# Editing a nanobody against a RelE/StbE family toxin

The starting design is a 116-residue nanobody set against a helical patch, and the neighbouring loop and strand, of a bacterial RelE/StbE family addiction module toxin.

Target: MFEIKIAPQAAADLLEIKDYIENELQNPIAAHNTISKIIETYENLTVFPNVGIPVEKYVSFPTDYKFVLANNYSIFYRIEDEVIRIVRILYSRRDFVRILFGENSK

Starting nanobody: QLQLVESGGGLVQAGGSMRLSCAASGSISSDSAGWHRQAPGKQRELVAAIFNGQIYYDDSVKGRFTISRDNTKNTVYLQMNSLKVEDTAVYYCARSRWGGSPELYWGQGTQVTVSS

Modelled complex:
């Protein structure tokens, strides 16, 4: 029923996470497991689309973004009809409001 | 091959309680499980889920339904209290399994009928 679509920046986020764990932390097994967990998590949104925490709780303007957690990573997404768009995948401690919306948010 | 078996459905009077179970036929280490329901003539809707340590309830069941799991029995439960006629539906269990790629599984469904 629902389709997953990955935004280009989220795909880049995923590669950066993999490269960091594999190369900077020198742990290719953990890199594989982390990437697999992230993918499993957002693929499961096709069955559980509404489980995400509303980003609107953390900002002063309306937004339909939600996020779910996979290990130490937040997967930000929105639902458009029967499409789940993965917008960003960020380490959970980062300032996601600035990263998602920036100073020039529309 | 992973099989999901739902049980616990049936007929109950309004205001009553019922517990649904969703047992997996094999070991499952998943952070994601949940329950959907489909009333006659309506679309299937997510009722409750455990999703990577986050718990979700649809607004229509908050405070009345509780989702839980027992990993020693590979079973997910939905405790339904203060049942209403509007809760009448076929209830479906959904679970995930990691096997090198994500795998999503559905149960066959169990009928819950709430009479007044």
């Amino acid at each position: 029923m629902f389709e997953i679509k990955i935004a280009p920046q989220a795909a880049a986020d995923l590669l950066e996470i993999k490269d960091y764990i594999e190369n900077e932390l020198q742990n290719p097994i953990a890199a594989h497991n982390t990437i697999s967990k992230i993918i499993e998590t957002y693929e499961n949104l096709t069955v559980f689309p509404n489980v995400g925490i509303p980003v609107e709780k953390y900002v002063s303007f309306p937004t339909d973004y939600k996020f779910v957690l996979a290990n130490n990573y937040s997967i930000f997404y929105r639902i458009e009809d029967e499409v789940i768009r993965i917008v960003r995948i960020l380490y959970s401690r980062r300032d996601f409001v600035r990263i998602l919306f920036g100073e020039n948010s529309k | 091959q992973l099989q999901l078996v739902e049980s616990g459905g049936g007929l109950v009077q309004a205001g009553g309680s019922m517990r649904l179970s969703c047992a997996a036929s094999g070991s499952i280490s998943s952070d994601s499980a949940g329950w959907h329901r489909q009333a006659p003539g309506k679309q299937r809707e997510l009722v409750a889920a455990i999703f990577n340590g986050q718990i979700y309830y649809d607004d229509s069941v908050k405070g009345r339904f509780t989702i839980s799991r027992d990993n020693t029995k590979n079973t997910v439960y939905l405790q339904m209290n203060s049942l209403k006629v509007e809760d009448t539906a076929v209830y479906y269990c959904a679970r995930s399994r990691w096997g090198g790629s994500p795998e999503l599984y559905w149960g066959q469904g169990t009928q819950v009928t709430v009479s007044s």

Numbering runs sequentially along each chain, without an antibody scheme. The nanobody's S32, H36, L46, A49, F51 and A94 gather around target F48. CDR2 also reaches target T41, V51 and L69, while CDR3 lies along the helix from S36 to V47. All structures and binding outcomes here come from computation, and none from experiment.

## S32G/F51I

The binder with S32G/F51I is predicted to fall far short of the starting design. In CDR1, S32 had hydrogen-bonded to target N44, while CDR2's F51 had nestled among target T41, N44, L45, F48, V51 and V68. With both hydroxyl and ring removed, no reliable pose emerges, and neither edit can be singled out.

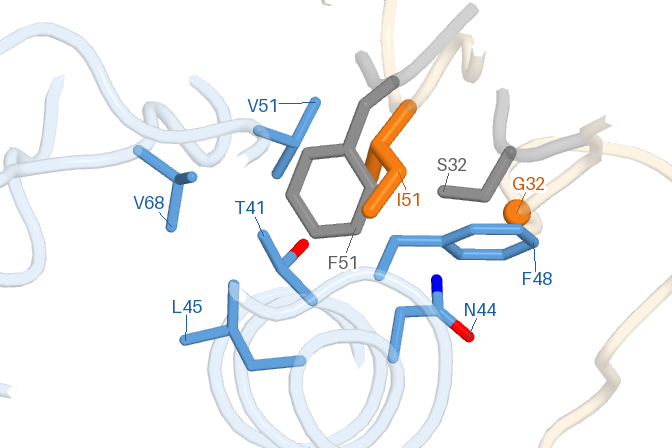
S32G/F51I near target N44, F48 and V68, with old side chains gray, new ones orange and target residues blue. Dashes in these pictures mark polar contacts in a single prediction; the text follows the consensus of the predictions, so the two can differ.

## S32N

Judged against the starting design, S32N confers greatly improved predicted binding. Asparagine keeps the hydrogen bond to target N44 but gives up contact with F48, and binder W98 picks up target K37. The longer amide may meet N44 at a more comfortable distance. This mutant becomes the current lead.

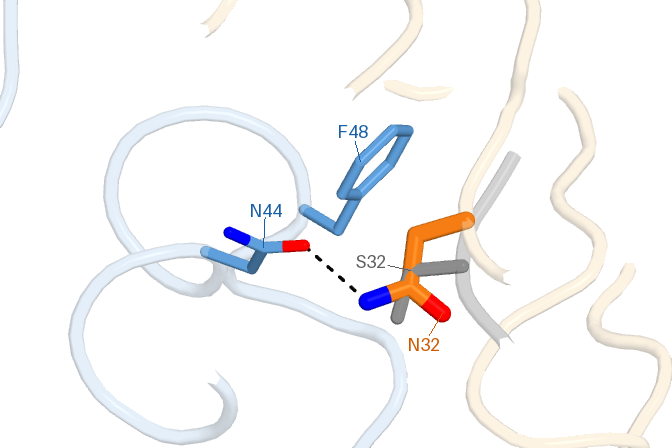
S32N beside target N44 and F48.

## L104V

In mutant L104V, modelled binding is preserved. Either side chain at this CDR3 position rests against target V47, so a shorter hydrophobic group seems sufficient. The current lead keeps leucine.

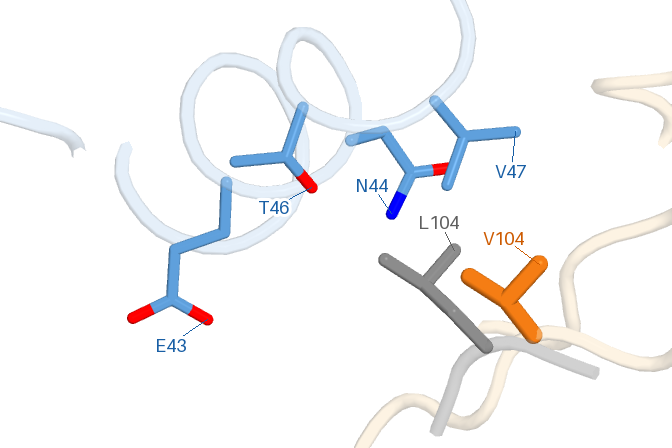
L104V with target E43, N44, T46 and V47.

## Q54R

Q54R brings a gain in computed affinity. In the current lead, CDR2's Q54 has no consistent partner, whereas arginine lies against target I53, plausibly using the hydrocarbon stretch of its long side chain. The edit is carried forward with S32N.

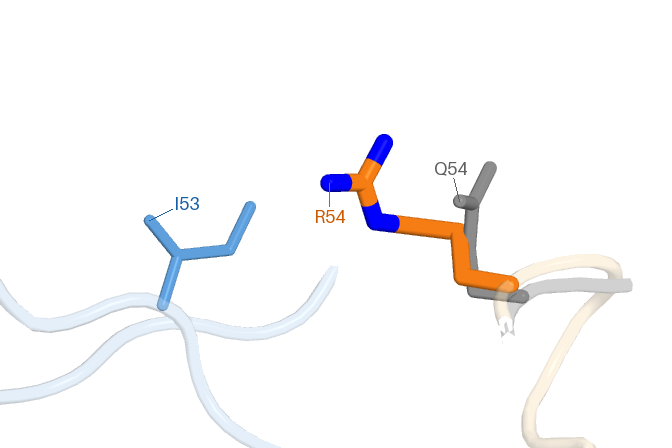
Q54R beside target I53.

## Y56Q

The thing to know about Y56Q is that it sharply weakens the predicted interaction. The CDR2 tyrosine had covered target N50 and V51. Glutamine still touches V51 and hydrogen-bonds to its backbone, but leaves N50. Other contacts shuffle too, with binder N32 losing target N44 and binder L46 losing target F48. A new hydrogen bond apparently cannot replace the ring.

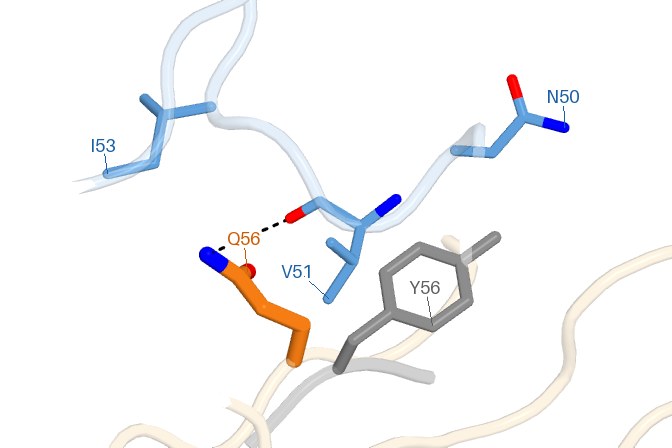
Y56Q with target N50, V51 and I53.

## N32L

The binder with N32L is expected to underperform the current lead by a wide margin. Leucine is close to asparagine in size but cannot make its hydrogen bond to target N44, and the mutant has no dependable placement. Polarity probably matters here.

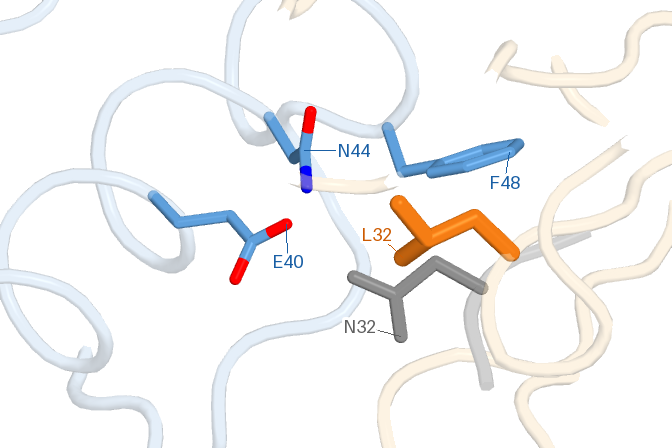
N32L near target E40, N44 and F48.

## N52P/S96R

Relative to the current lead, N52P/S96R greatly diminishes modelled binding. CDR2's N52 had hydrogen-bonded to target T41 and the L69 backbone, and CDR3's S96 to target N44. Proline removes the amide and restricts the loop, while arginine adds bulk. Either could contribute, and the resulting pose is uncertain.

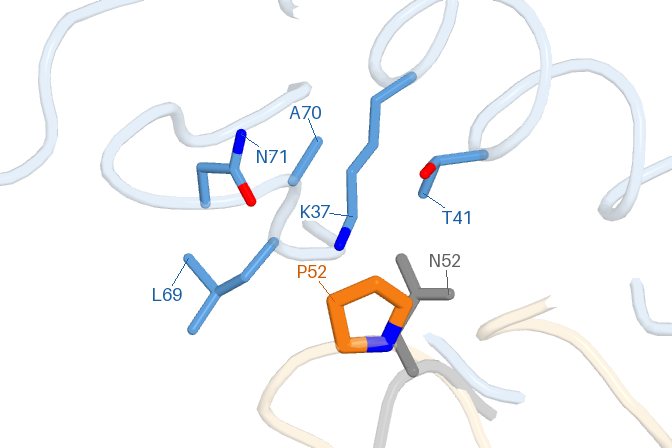
N52P with target K37, T41, L69, A70 and N71.

## F51M/S96H

For mutant F51M/S96H, predicted binding drops steeply. Flexible methionine replaces the ring seated among target L45, F48 and V68, and histidine puts a ring where serine had bonded to target N44. Both might spoil the fit, but the edits come together and leave no trustworthy structure to inspect.

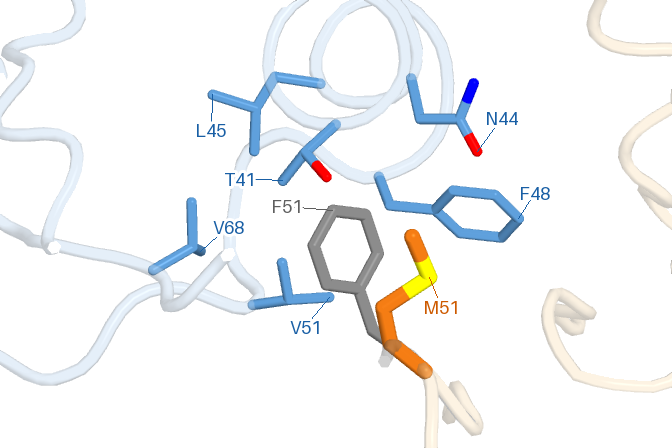
F51M laid onto the earlier design's pose, among target T41, N44, L45, F48, V51 and V68.

## G34L

G34L shows a large loss in computed affinity. This CDR1 glycine only grazes target F48, yet with leucine the complex cannot be modelled convincingly. Having no side chain may be what leaves room for the target's ring.

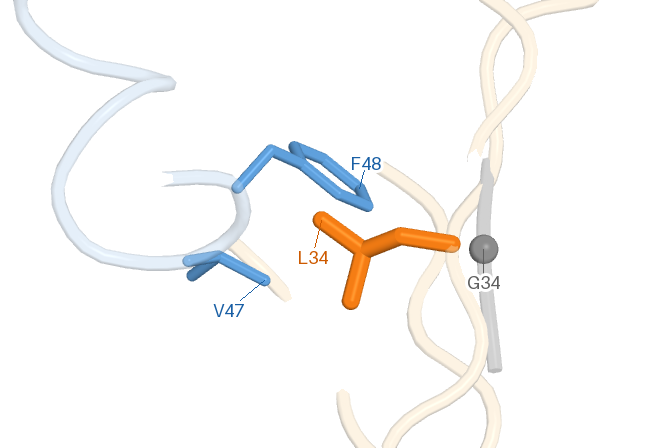
G34L laid onto the earlier design's pose, beside target V47 and F48.

## S96V/R97L

S96V/R97L leaves the predicted interaction about as strong as before. Valine trades serine's hydrogen bond to target N44 for packing against N44, V47 and F48, and binder H36 gains contact with F48. Neither residue at position 97 steadily engages the target. The exchange may be roughly even, and the pair is set aside.

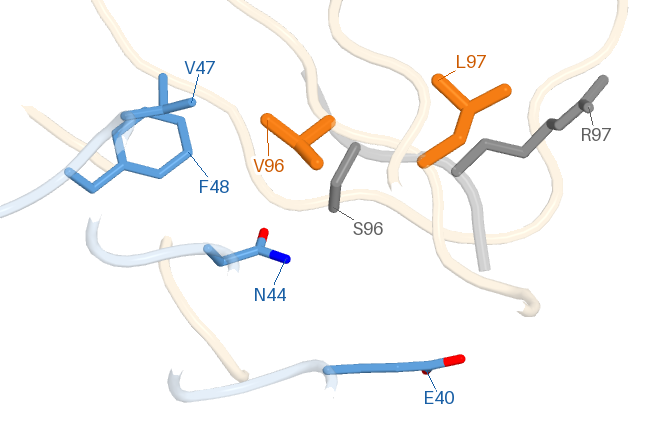
S96V/R97L with target E40, N44, V47 and F48.

## S96R

The binder with S96R alone is predicted to trail the current lead badly. Arginine still hydrogen-bonds to target N44 and also leans on it, but binder N32 loses its own bond there. A long, charged side chain probably fits poorly in this space, which could also account for the N52P/S96R result.

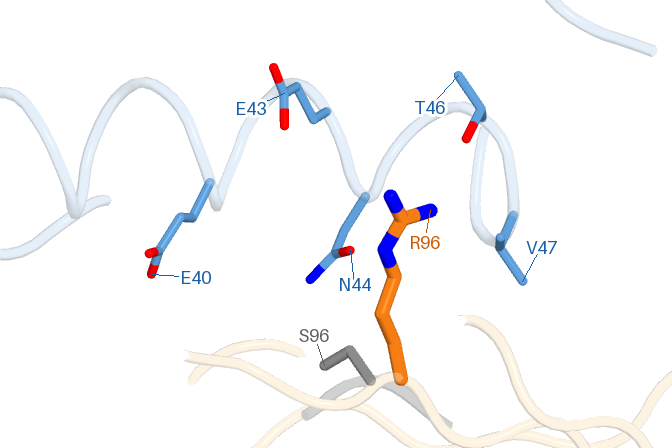
S96R near target E40, E43, N44, T46 and V47.

## Y56N

Compared with the current lead, Y56N confers much poorer computed binding. Asparagine holds on to target V51 but loses N50, as glutamine did. Both results suggest that this target loop favors a broad, flat partner.

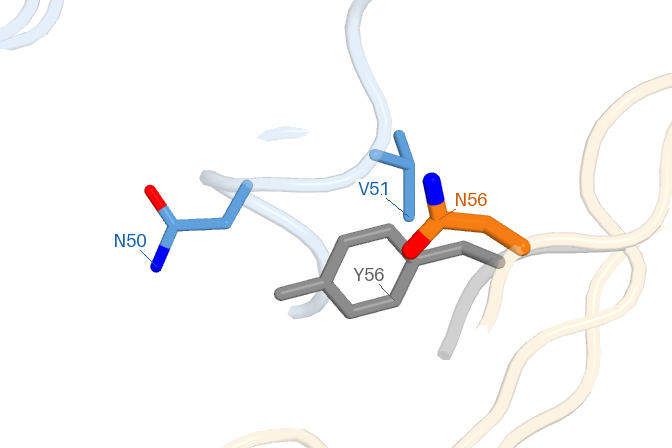
Y56N beside target N50 and V51.

## N52L/R54Y

In mutant N52L/R54Y, expected binding is heavily diminished. Leucine cannot reproduce N52's hydrogen bonds to target T41 and L69, and tyrosine replaces the arginine lying on target I53. No clear pose results. The lost bonds are a plausible cause, though neither edit is isolated.

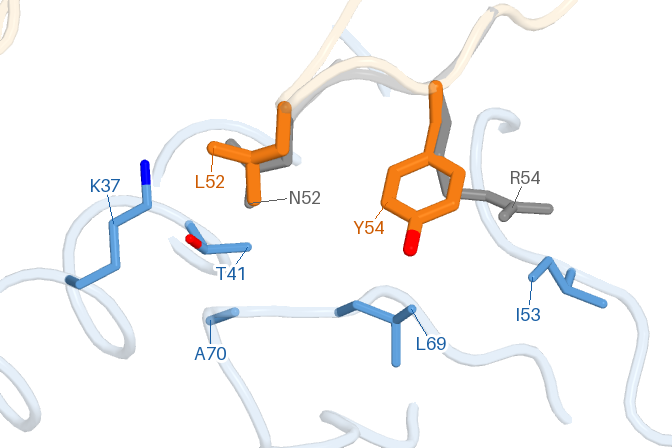
N52L/R54Y laid onto the earlier design's pose, with target K37, T41, I53, L69 and A70.

## Y56F/A94V

Y56F/A94V gives essentially no change in predicted affinity. Phenylalanine covers target N50 and V51 as tyrosine did, suggesting that the hydroxyl is dispensable. In CDR3, valine adds target V47 to alanine's contact with F48, and binder N52 gains a hydrogen bond to target K37. The extra contacts bring no evident benefit, and the current lead stands.

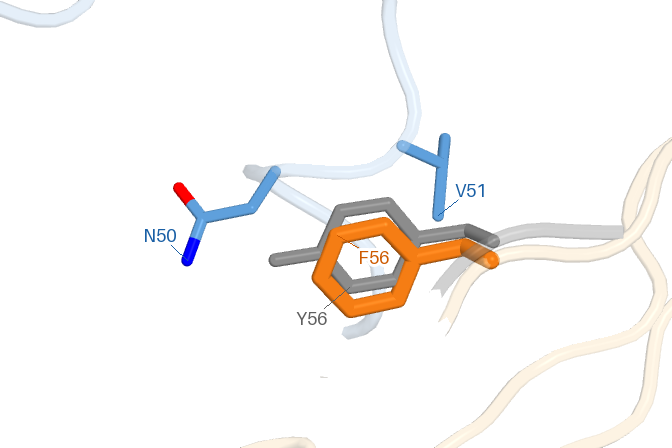
Y56F beside target N50 and V51.

## S96V/P102L

The thing to know about S96V/P102L is that it strengthens the modelled interaction. V96 gives up the bond to target N44 and settles against hydrophobic V47 and F48. Further along CDR3, proline had rested on target E40, whereas leucine only brushes E43, N44, T46 and V47. Binder H36 gains target F48, while binder N32 and W106 lose target N44 and V47, respectively.

Since S96V/R97L was neutral, replacing proline may help the loop accommodate valine, but the contacts do not settle this. Both edits join the current lead.

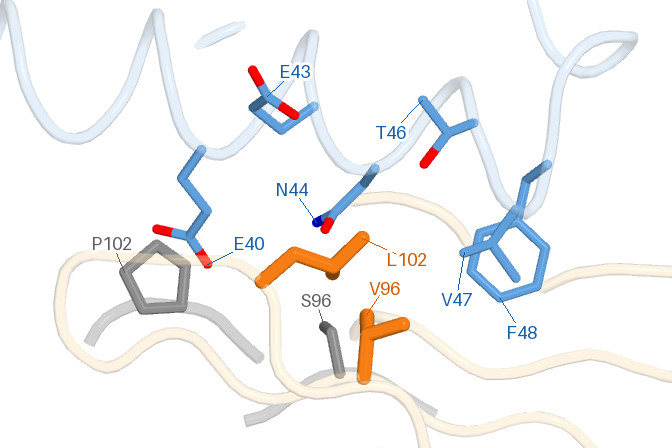
S96V/P102L with target E40, E43, N44, T46, V47 and F48.

## N52D

The binder with N52D is predicted to underperform the current lead. Aspartate forms a salt bridge with target K37 but loses the hydrogen bonds to T41 and the L69 backbone, and binder A94 slips off target F48. Unlike asparagine, a charged aspartate side chain cannot donate a hydrogen bond, which may outweigh the new pairing.

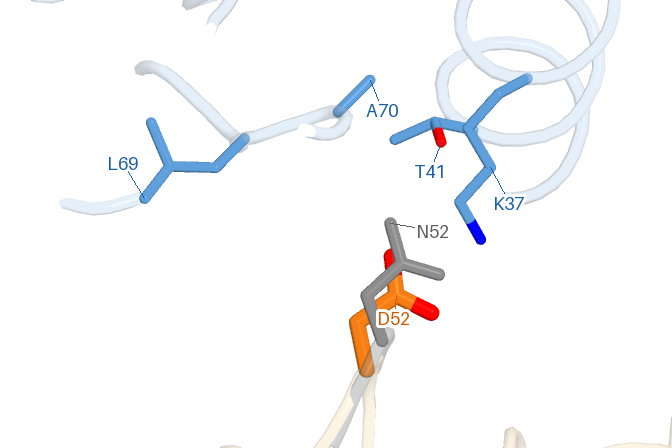
N52D with target K37, T41, L69 and A70.

## G34S

Judged against the current lead, G34S confers far weaker computed binding. Even a small side chain where glycine had skimmed target F48 leaves the pose unresolved. Together with G34L, this suggests either very little room or a backbone shape that needs glycine.

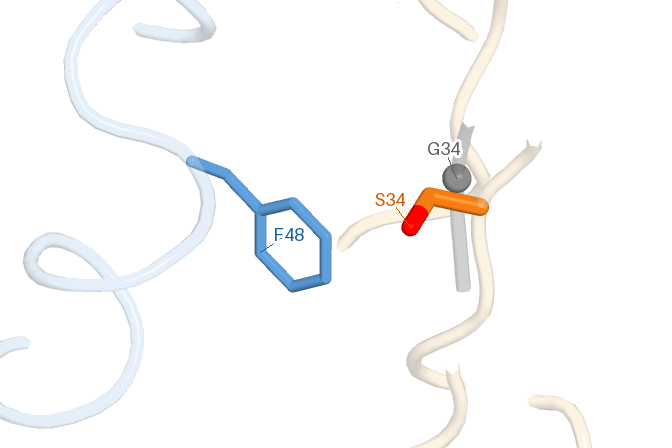
G34S beside target F48.

## What this target wants from a binder

The best design combines S32N/Q54R/S96V/P102L. It is predicted to bind far better than the start, and its interface is modelled with confidence.

Final nanobody: QLQLVESGGGLVQAGGSMRLSCAASGSISSDNAGWHRQAPGKQRELVAAIFNGRIYYDDSVKGRFTISRDNTKNTVYLQMNSLKVEDTAVYYCARVRWGGSLELYWGQGTQVTVSS

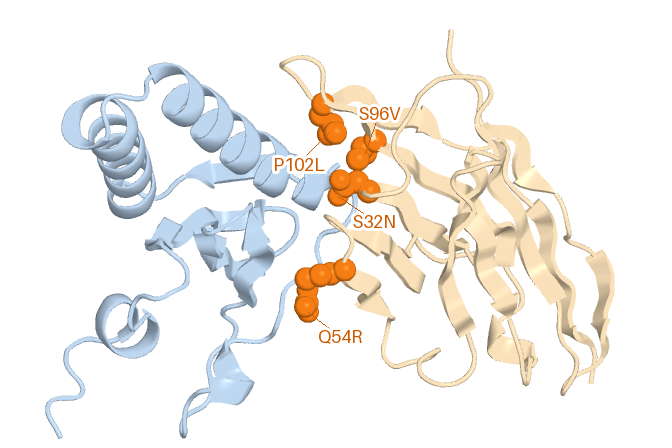
The final complex, with the target pale blue, the binder pale orange and side chains that differ from the start as orange spheres.

The predictions favor a snug, mostly hydrophobic cradle for target V47 and F48, built from binder H36, L46, A49, F51, A94, V96 and L104, with H36 also bonding to the V47 backbone. F51 has the broadest reach, although its replacements are only seen alongside other edits. Nearby, binder W98 lies on target I39, E40 and E43.

Around that core, the predictions favor an aromatic ring at binder position 56 for target N50 and V51, and asparagine at 52 for target T41 and L69. Asparagine at 32 and arginine at 54 each help when introduced, though neither keeps a steady contact in the final model. Valine at 96 and leucine at 102 are favored as a pair.

The predictions argue against leucine or serine in place of G34, leucine at 32, arginine at 96, aspartate at 52 and amides at 56. A new hydrogen bond or salt bridge is worth judging by what it displaces.